# Interface edits in a minibinder against a DsbA family protein

The starting design is a helical minibinder of 63 residues that rests its first and fourth helices against a largely helical patch of a DsbA family protein from Streptomycetaceae.

Target sequence: MIDGSLPRLEFWCDLQCPDCHTALDDVRALRAQYGDALSVELRHFPLEKHKHAYAAAEAAEEAFAQGLGWPFVEALLARTAALASGGQQVLLDVAREVGVDVEELDTALIDGRHMLTVDADQAEGKAIGVQGTPTYVIGGERLDGGQSQDGLRARIVAVIEAAKAS

Starting design: MSRAERVREKLYNYLYERHGEKVEEIFARVEDIYELFDELAEKLNLSKSERKVLERKREIVNQ

Here is the predicted structure of the unmutated complex.
């Protein structure tokens, strides 16, 4: 909870996961509906099967440190197939596209400055029962948001509205 | 993968480009990450910048 008025929406994400790209539509709609009152936080859950997901999480943290996190995440998730085949070069290409300092991002990947943040997210995700991506956490509820879950945005809205009435 | 395993992979990629087959030989022989740092510093003619990279990676593993 950021200011105690609305619960924080945690978007547990693997940045090589195509389903997380699909989930961005709901994230965007929720941000449009609630504006600054709703805090949306990216939480890292890179899956072992996705070779470049961990580095993508590190890159996203550097983009956030530069104030361009969501532009970077949205652009990267639109290119999950390219990331899967092209690896780190795709991270640098996306950084350049959205205006992230490419040299500093490359340095961050080399020196590992964001590894502890990514590791802490992954450990917390496991501790609270996150098993796959995307997963949403809001108001103490974990909503497993696979690509086929109808009405997921409506369920998130219901949680937000219930919290407002408390 | 553990943090030590990820640091090991980053270190391999960084040094192999610079030192080639000698890096491969050391990595094939040494499993322990702390022994690996010591062997690389002892057996390779590391530049000042490469030594800083190793120090930073040791710090990450220690946390």
């Amino acid at each position: 909870m950021i200011d105690g008025s609305l619960p924080r929406l945690e978007f547990w994400c693997d940045l090589q996961c195509p389903d997380c790209h699909t989930a961005l539509d709901d994230v965007r709609a929720l941000r449009a509906q609630y504006g600054d009152a709703l805090s949306v936080e990216l939480r890292h859950f890179p899956l072992e099967k996705h070779k470049h997901a961990y580095a993508a999480a590190e890159a996203a943290e550097e983009a956030f440190a530069q104030g361009l996190g969501w532009p970077f995440v949205e652009a990267l998730l639109a290119r999950t197939a390219a990331l899967a085949s092209g690896g780190q070069q795709v991270l640098l290409d996306v950084a350049r596209e959205v205006g992230v300092d490419v040299e500093e991002l490359d340095t961050a990947l080399i020196d590992g400055r964001h590894m502890l943040t990514v590791d802490a997210d992954q450990a917390e995700g496991k501790a609270i029962g996150v098993q796959g991506t995307p997963t949403y956490v809001i108001g103490g509820e974990r909503l497993d948001g696979g690509q086929s879950q109808d009405g997921l945005r409506a369920r998130i809205v219901a949680v937000i509205e219930a919290a407002k009435a408390s | 993968m553990s943090r030590a395993e990820r640091v090991r992979e980053k270190l391999y990629n960084y040094l192999y480009e610079r030192h080639g087959e000698k890096v491969e030989e050391i990595f094939a022989r040494v499993e322990d990450i702390y022994e690996l740092f010591d062997e690389l510093a002892e057996k390779l003619n590391l530049s000042k910048s490469e030594r800083k990279v190793l120090e930073r990676k040791r710090e990450i593993v220690n946390q």

Helix 1 lies across target I110, M115 and L116, and extends basic side chains to target E48, E58 and D119. Helix 4 follows the target stretch from I110 to L116. All structures and binding changes here are computed predictions, not measurements.

Each round edits the parent sequence, meaning the best design so far. Residues belong to the binder unless labelled as the target's.

## The salt bridges and the surface around target M115

Round 1 combines R6N and R56H. R6 forms a salt bridge with target E48 and lies against target Y54 and M115, while R56 pairs with target D111. Predicted affinity is far lower, and the variant cannot be placed reliably. Losing positive charge opposite acidic partners is a plausible cause.

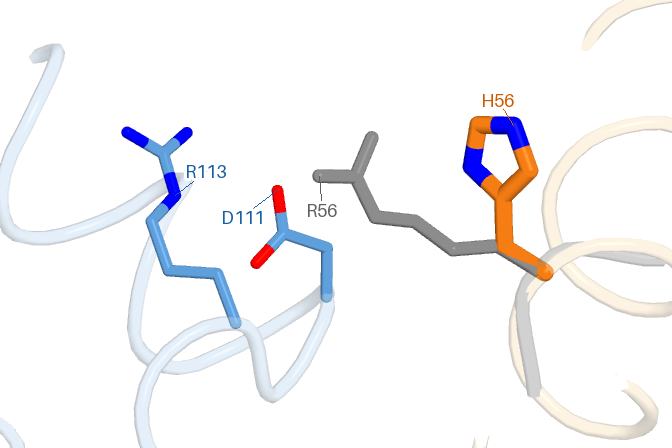
R56H, overlaid on the parent's pose, beside target D111 and R113, with the old side chain gray, the new one orange and target residues blue. The close-ups each come from a single predicted structure, whose polar contacts are dashed; the discussion ignores those that don't recur across predictions.

In round 2, R6Y replaces the same arginine, and V7I enlarges a valine touching target M115. The pair is predicted to be strongly deleterious, leaving the binding geometry uncertain. Tyrosine offers packing surface but cannot replace the charge facing target E48.

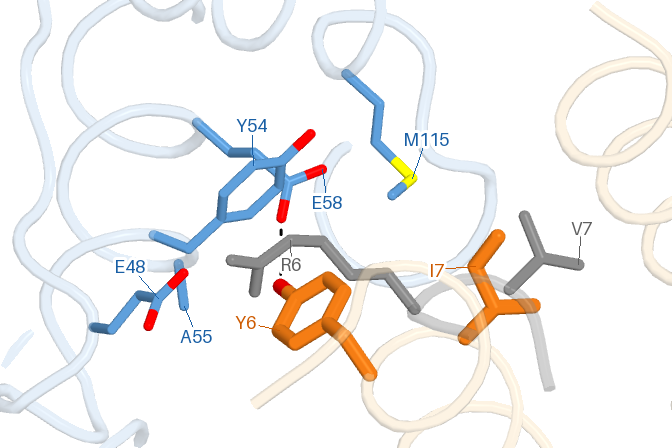
R6Y and V7I with target E48, Y54, E58 and M115.

Round 3 introduces R3Y and I60D. R3 lies on target L116 and pairs with target D119; I60 covers target G112 and M115. The variant underperforms badly in silico and has no dependable pose. Removing a salt bridge and placing a carboxylate against nonpolar surface could both contribute.

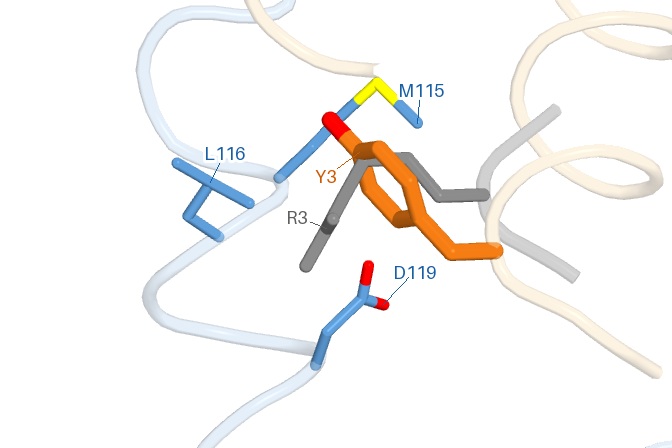
R3Y with target M115, L116 and D119.

Round 4 alters residues that both touch target M115, through R6V and I60T. This is a much poorer predicted binder, of uncertain orientation. Valine lacks arginine's reach and charge, and threonine may be too polar for this patch.

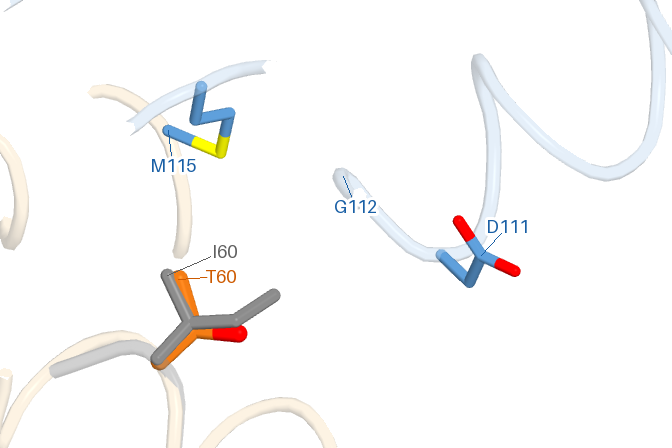
I60T, overlaid on the parent's pose, with target D111, G112 and M115.

Round 5 makes M1N, where the backbone hydrogen-bonds to target E48, and R3N, at the partner of target D119. The modelled interface deteriorates sharply, and new contacts cannot be assigned. Since a backbone bond need not depend on the side chain, R3N is the likelier cause, though it is not isolated.

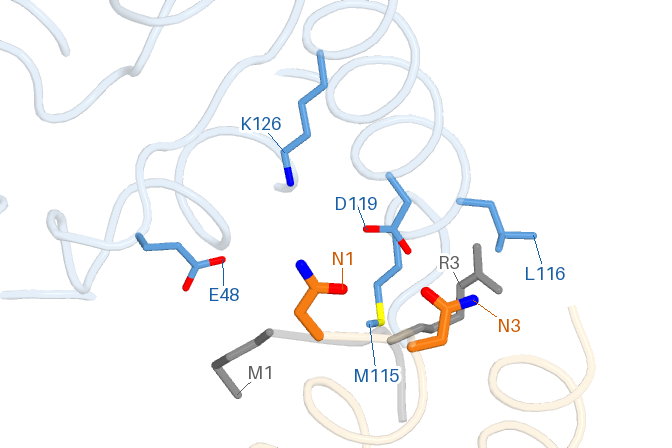
M1N and R3N, overlaid on the parent's pose, near target E48, L116 and D119.

Round 6 couples K10Y with R56K. K10 pairs with target E58, hydrogen-bonds to the backbone of target L109 and touches target M115; R56 engages target D111. Predicted affinity is lower, though less drastically than in earlier rounds, and the pose is unresolved. Keeping a positive charge at position 56 may soften the loss.

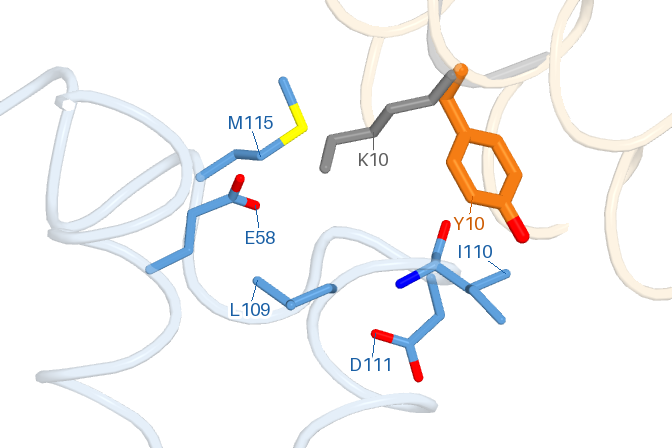
K10Y, overlaid on the parent's pose, with target E58, L109 and M115.

In round 7, R3M replaces the arginine spanning target L116 and D119, and I60V trims the side chain over target G112 and M115. The combination is predicted to be highly deleterious. No trustworthy structure emerges, but methionine's inability to form a salt bridge offers an explanation.

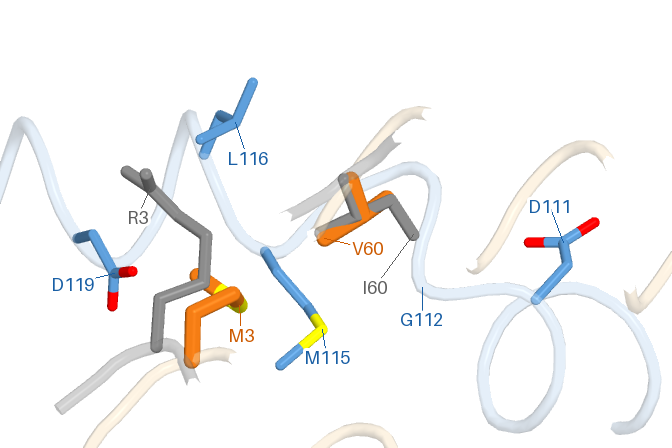
R3M and I60V with target G112, M115, L116 and D119.

Round 8 revisits that arginine with R3I and adds Y14W, at a tyrosine resting on target I110. The result is a far poorer predicted binder whose placement is unclear. The missing charge, the larger ring or both may be responsible.

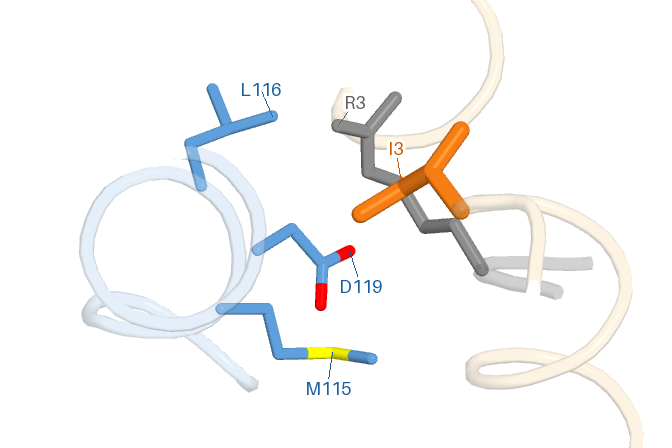
R3I beside target M115, L116 and D119.

Round 9 joins V7I, at the contact with target M115, to K43I, at a helix 3 position with no persistent target contact. The edits are predicted to be neutral and are not kept. I7 still touches target M115, while R56 no longer sits near the like charge of target R113. This apparent tolerance of isoleucine points to R6Y as the main liability in round 2.

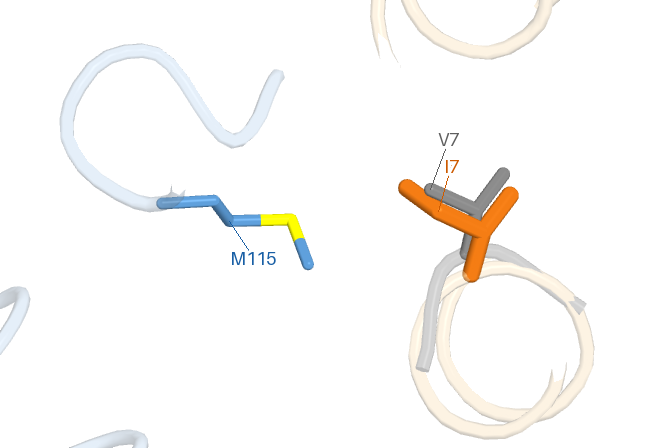
V7I against target M115.

Round 10 applies K10L and R56Y to the partners of target E58 and D111, respectively. Predicted affinity falls steeply, with no credible docking geometry. Neither replacement is charged, so both acidic groups probably lose their ion pairs.

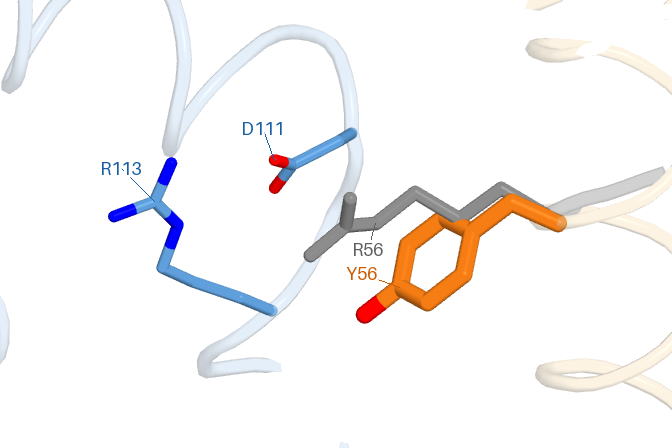
R56Y, overlaid on the parent's pose, near target D111 and R113.

In round 11, R6A truncates the partner of target E48, and I60R changes the residue covering target G112 and M115. The modelled interface deteriorates severely, leaving no reliable contacts to inspect. Beyond the lost salt bridge, arginine at position 60 may crowd the surface or be repelled by target R113.

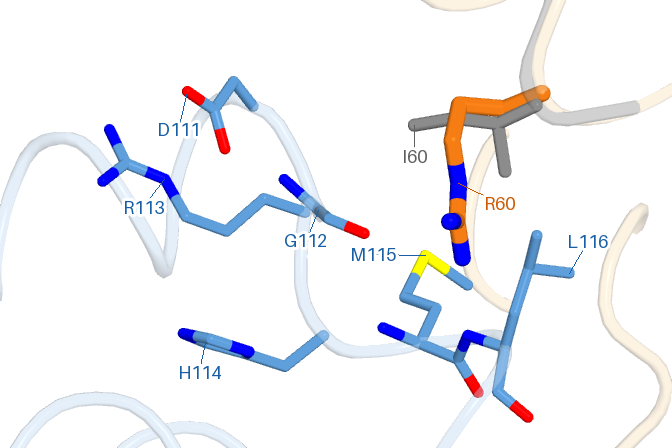
I60R, overlaid on the parent's pose, along target D111 to L116.

Round 12 tests R3A, opposite target L116 and D119, with Y14W, opposite target I110. The variant underperforms by a wide margin in silico, and its pose is doubtful. Every R3 replacement has accompanied a large loss, suggesting that this arginine matters and leaving the effect of Y14W unknown.

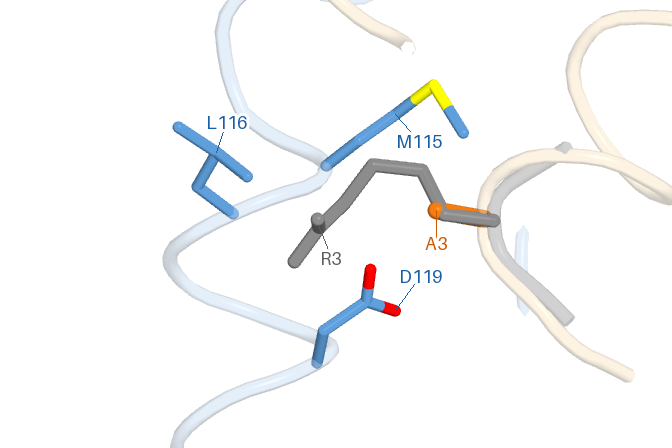
R3A, overlaid on the parent's pose, with target M115, L116 and D119.

## Helix 4 and the contacts around target I110 and D111

Round 13, still working from the starting design, introduces M1R and K57L. The M1 backbone hydrogen-bonds to target E48, and K57 to the backbone of target I110. Predicted affinity is far higher, and both edits enter the parent sequence. R1 retains the backbone bond, while L57 now packs against target D111. Leucine may be cheaper to bury than lysine, and R1 may complement the acidic surroundings, although it shows no salt bridge. Their contributions cannot be separated.

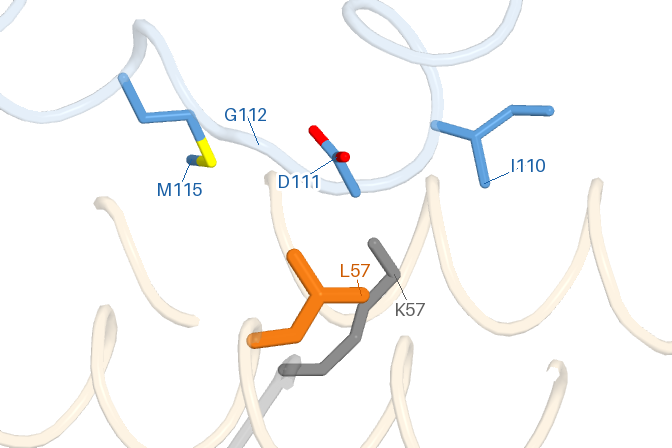
K57L with target I110, D111, G112 and M115.

Round 14 makes R6Y and R56L. In the new parent sequence, R6 still contacts target E48, Y54 and M115, and R56 leans on target D111. The pair is predicted to be strongly deleterious, and no definite pose results. As with the other R6 replacements, losing the ion pair is a likely contributor.

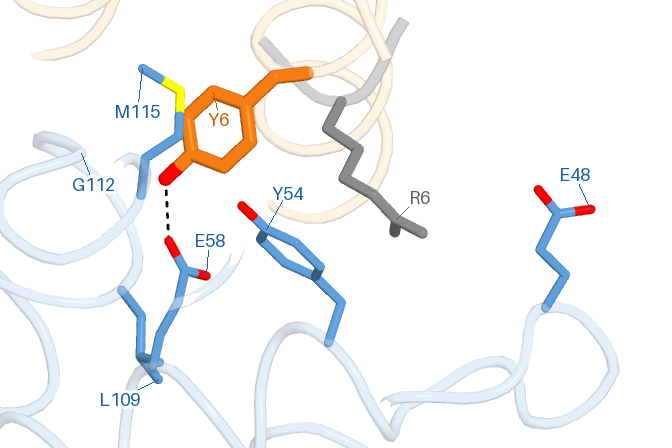
R6Y among target E48, Y54, E58 and M115.

Round 15 combines K10N, at the lysine engaging target E58, L109 and M115, with I60T, over target G112 and M115. The variant is a much poorer predicted binder. N10 now touches target I110 and hydrogen-bonds to its backbone, T60 hydrogen-bonds to target D111, and R3 loses its packing against target D119. The new hydrogen bonds apparently cannot repay the lost salt bridge and coverage of target M115.

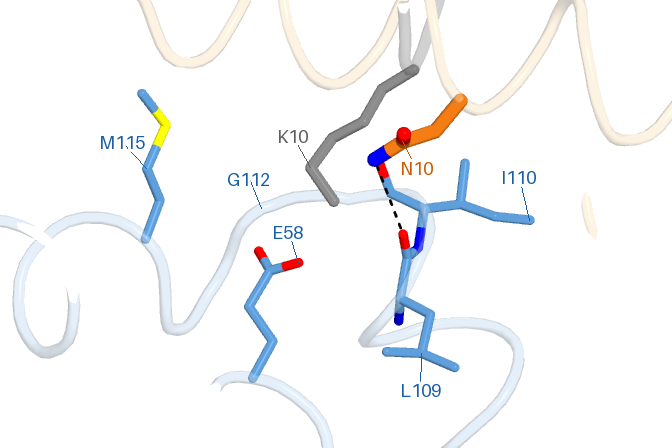
K10N with target E58, L109, I110 and M115.

Round 16 pairs V53I, at a valine touching target D111, with I60V, over target G112 and M115. The variant outperforms the parent sequence in silico and replaces it. I53 reaches target I110 as well as D111, and V60 keeps its predecessor's contacts, although R3 again loses packing against target D119. The extra reach of I53 plausibly explains the gain, but neither edit is tested alone. The tolerance of valine here also implicates R3M in round 7.

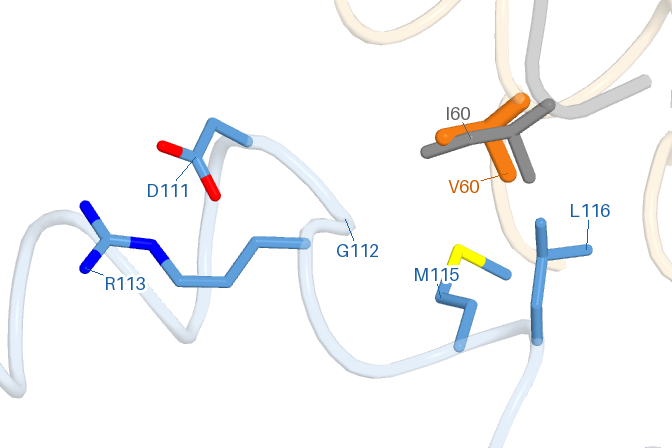
I60V beside target D111, G112 and M115.

In round 17, K10F replaces the partner of target E58, and I53L reshapes the side chain on target I110 and D111. Predicted affinity is much lower, and the binder's position is uncertain. Phenylalanine can supply neither of lysine's polar interactions, which may account for the loss whatever leucine contributes.

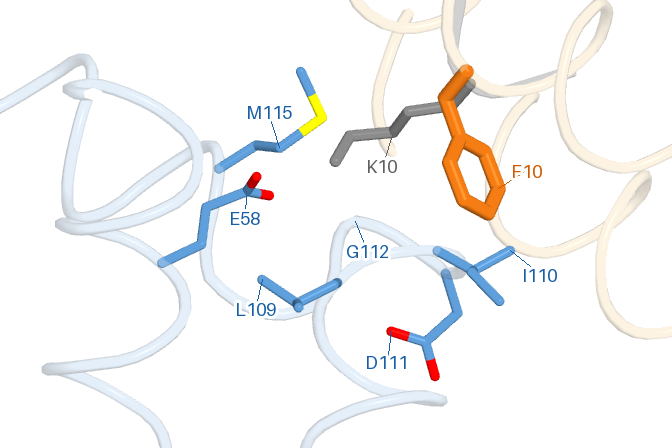
K10F, overlaid on the parent's pose, near target E58, L109 and M115.

Round 18 introduces R56I and Q63N. R56 pairs with target D111 near target R113, and Q63 rests on target L116. The modelled interface deteriorates markedly. I56 and N63 still touch target D111 and L116, respectively, but the salt bridge is gone. That ion pair seems to outweigh any repulsion from target R113, though shortening residue 63 may also carry a cost.

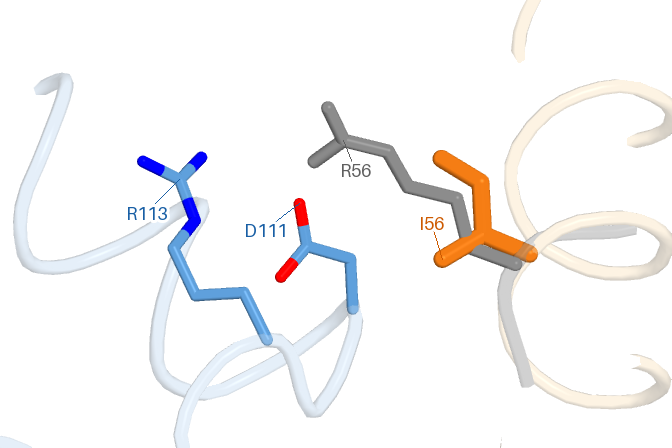
R56I with target D111 and R113.

## The interface as a whole

The best design is that of round 16. It carries M1R, V53I, K57L and I60V, has a confidently modelled interface, and is a far better predicted binder than the starting design.

Final design: RSRAERVREKLYNYLYERHGEKVEEIFARVEDIYELFDELAEKLNLSKSERKILERLREVVNQ

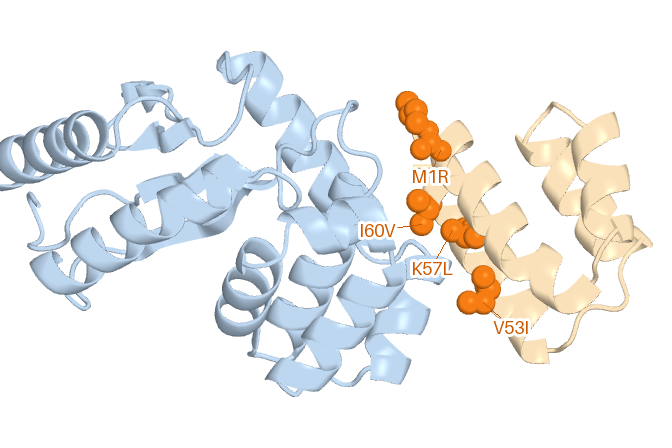
The final complex, with the target pale blue, the binder pale orange and the side chains of M1R, V53I, K57L and I60V as orange spheres.

The predictions favor long, basic side chains opposite the target's acidic residues: R3 for target D119, R6 for target E48, K10 for target E58 and R56 for target D111. These residues also pack against the target, so each offers both charge and shape.

Alongside them, the predictions favor aliphatic packing, with valine or isoleucine at positions 7 and 60 over target M115, I53 against target I110 and D111, and L57 against target D111. The R1 backbone, Y14 and Q63 complete the interface at target E48, I110 and L116, respectively, though their side-chain preferences are less clear.

Because the edits all come in pairs, rules for single positions remain inferences. On this evidence, a designer should avoid uncharged replacements at the salt bridges, even ones that preserve packing, and avoid polar or charged residues at position 60.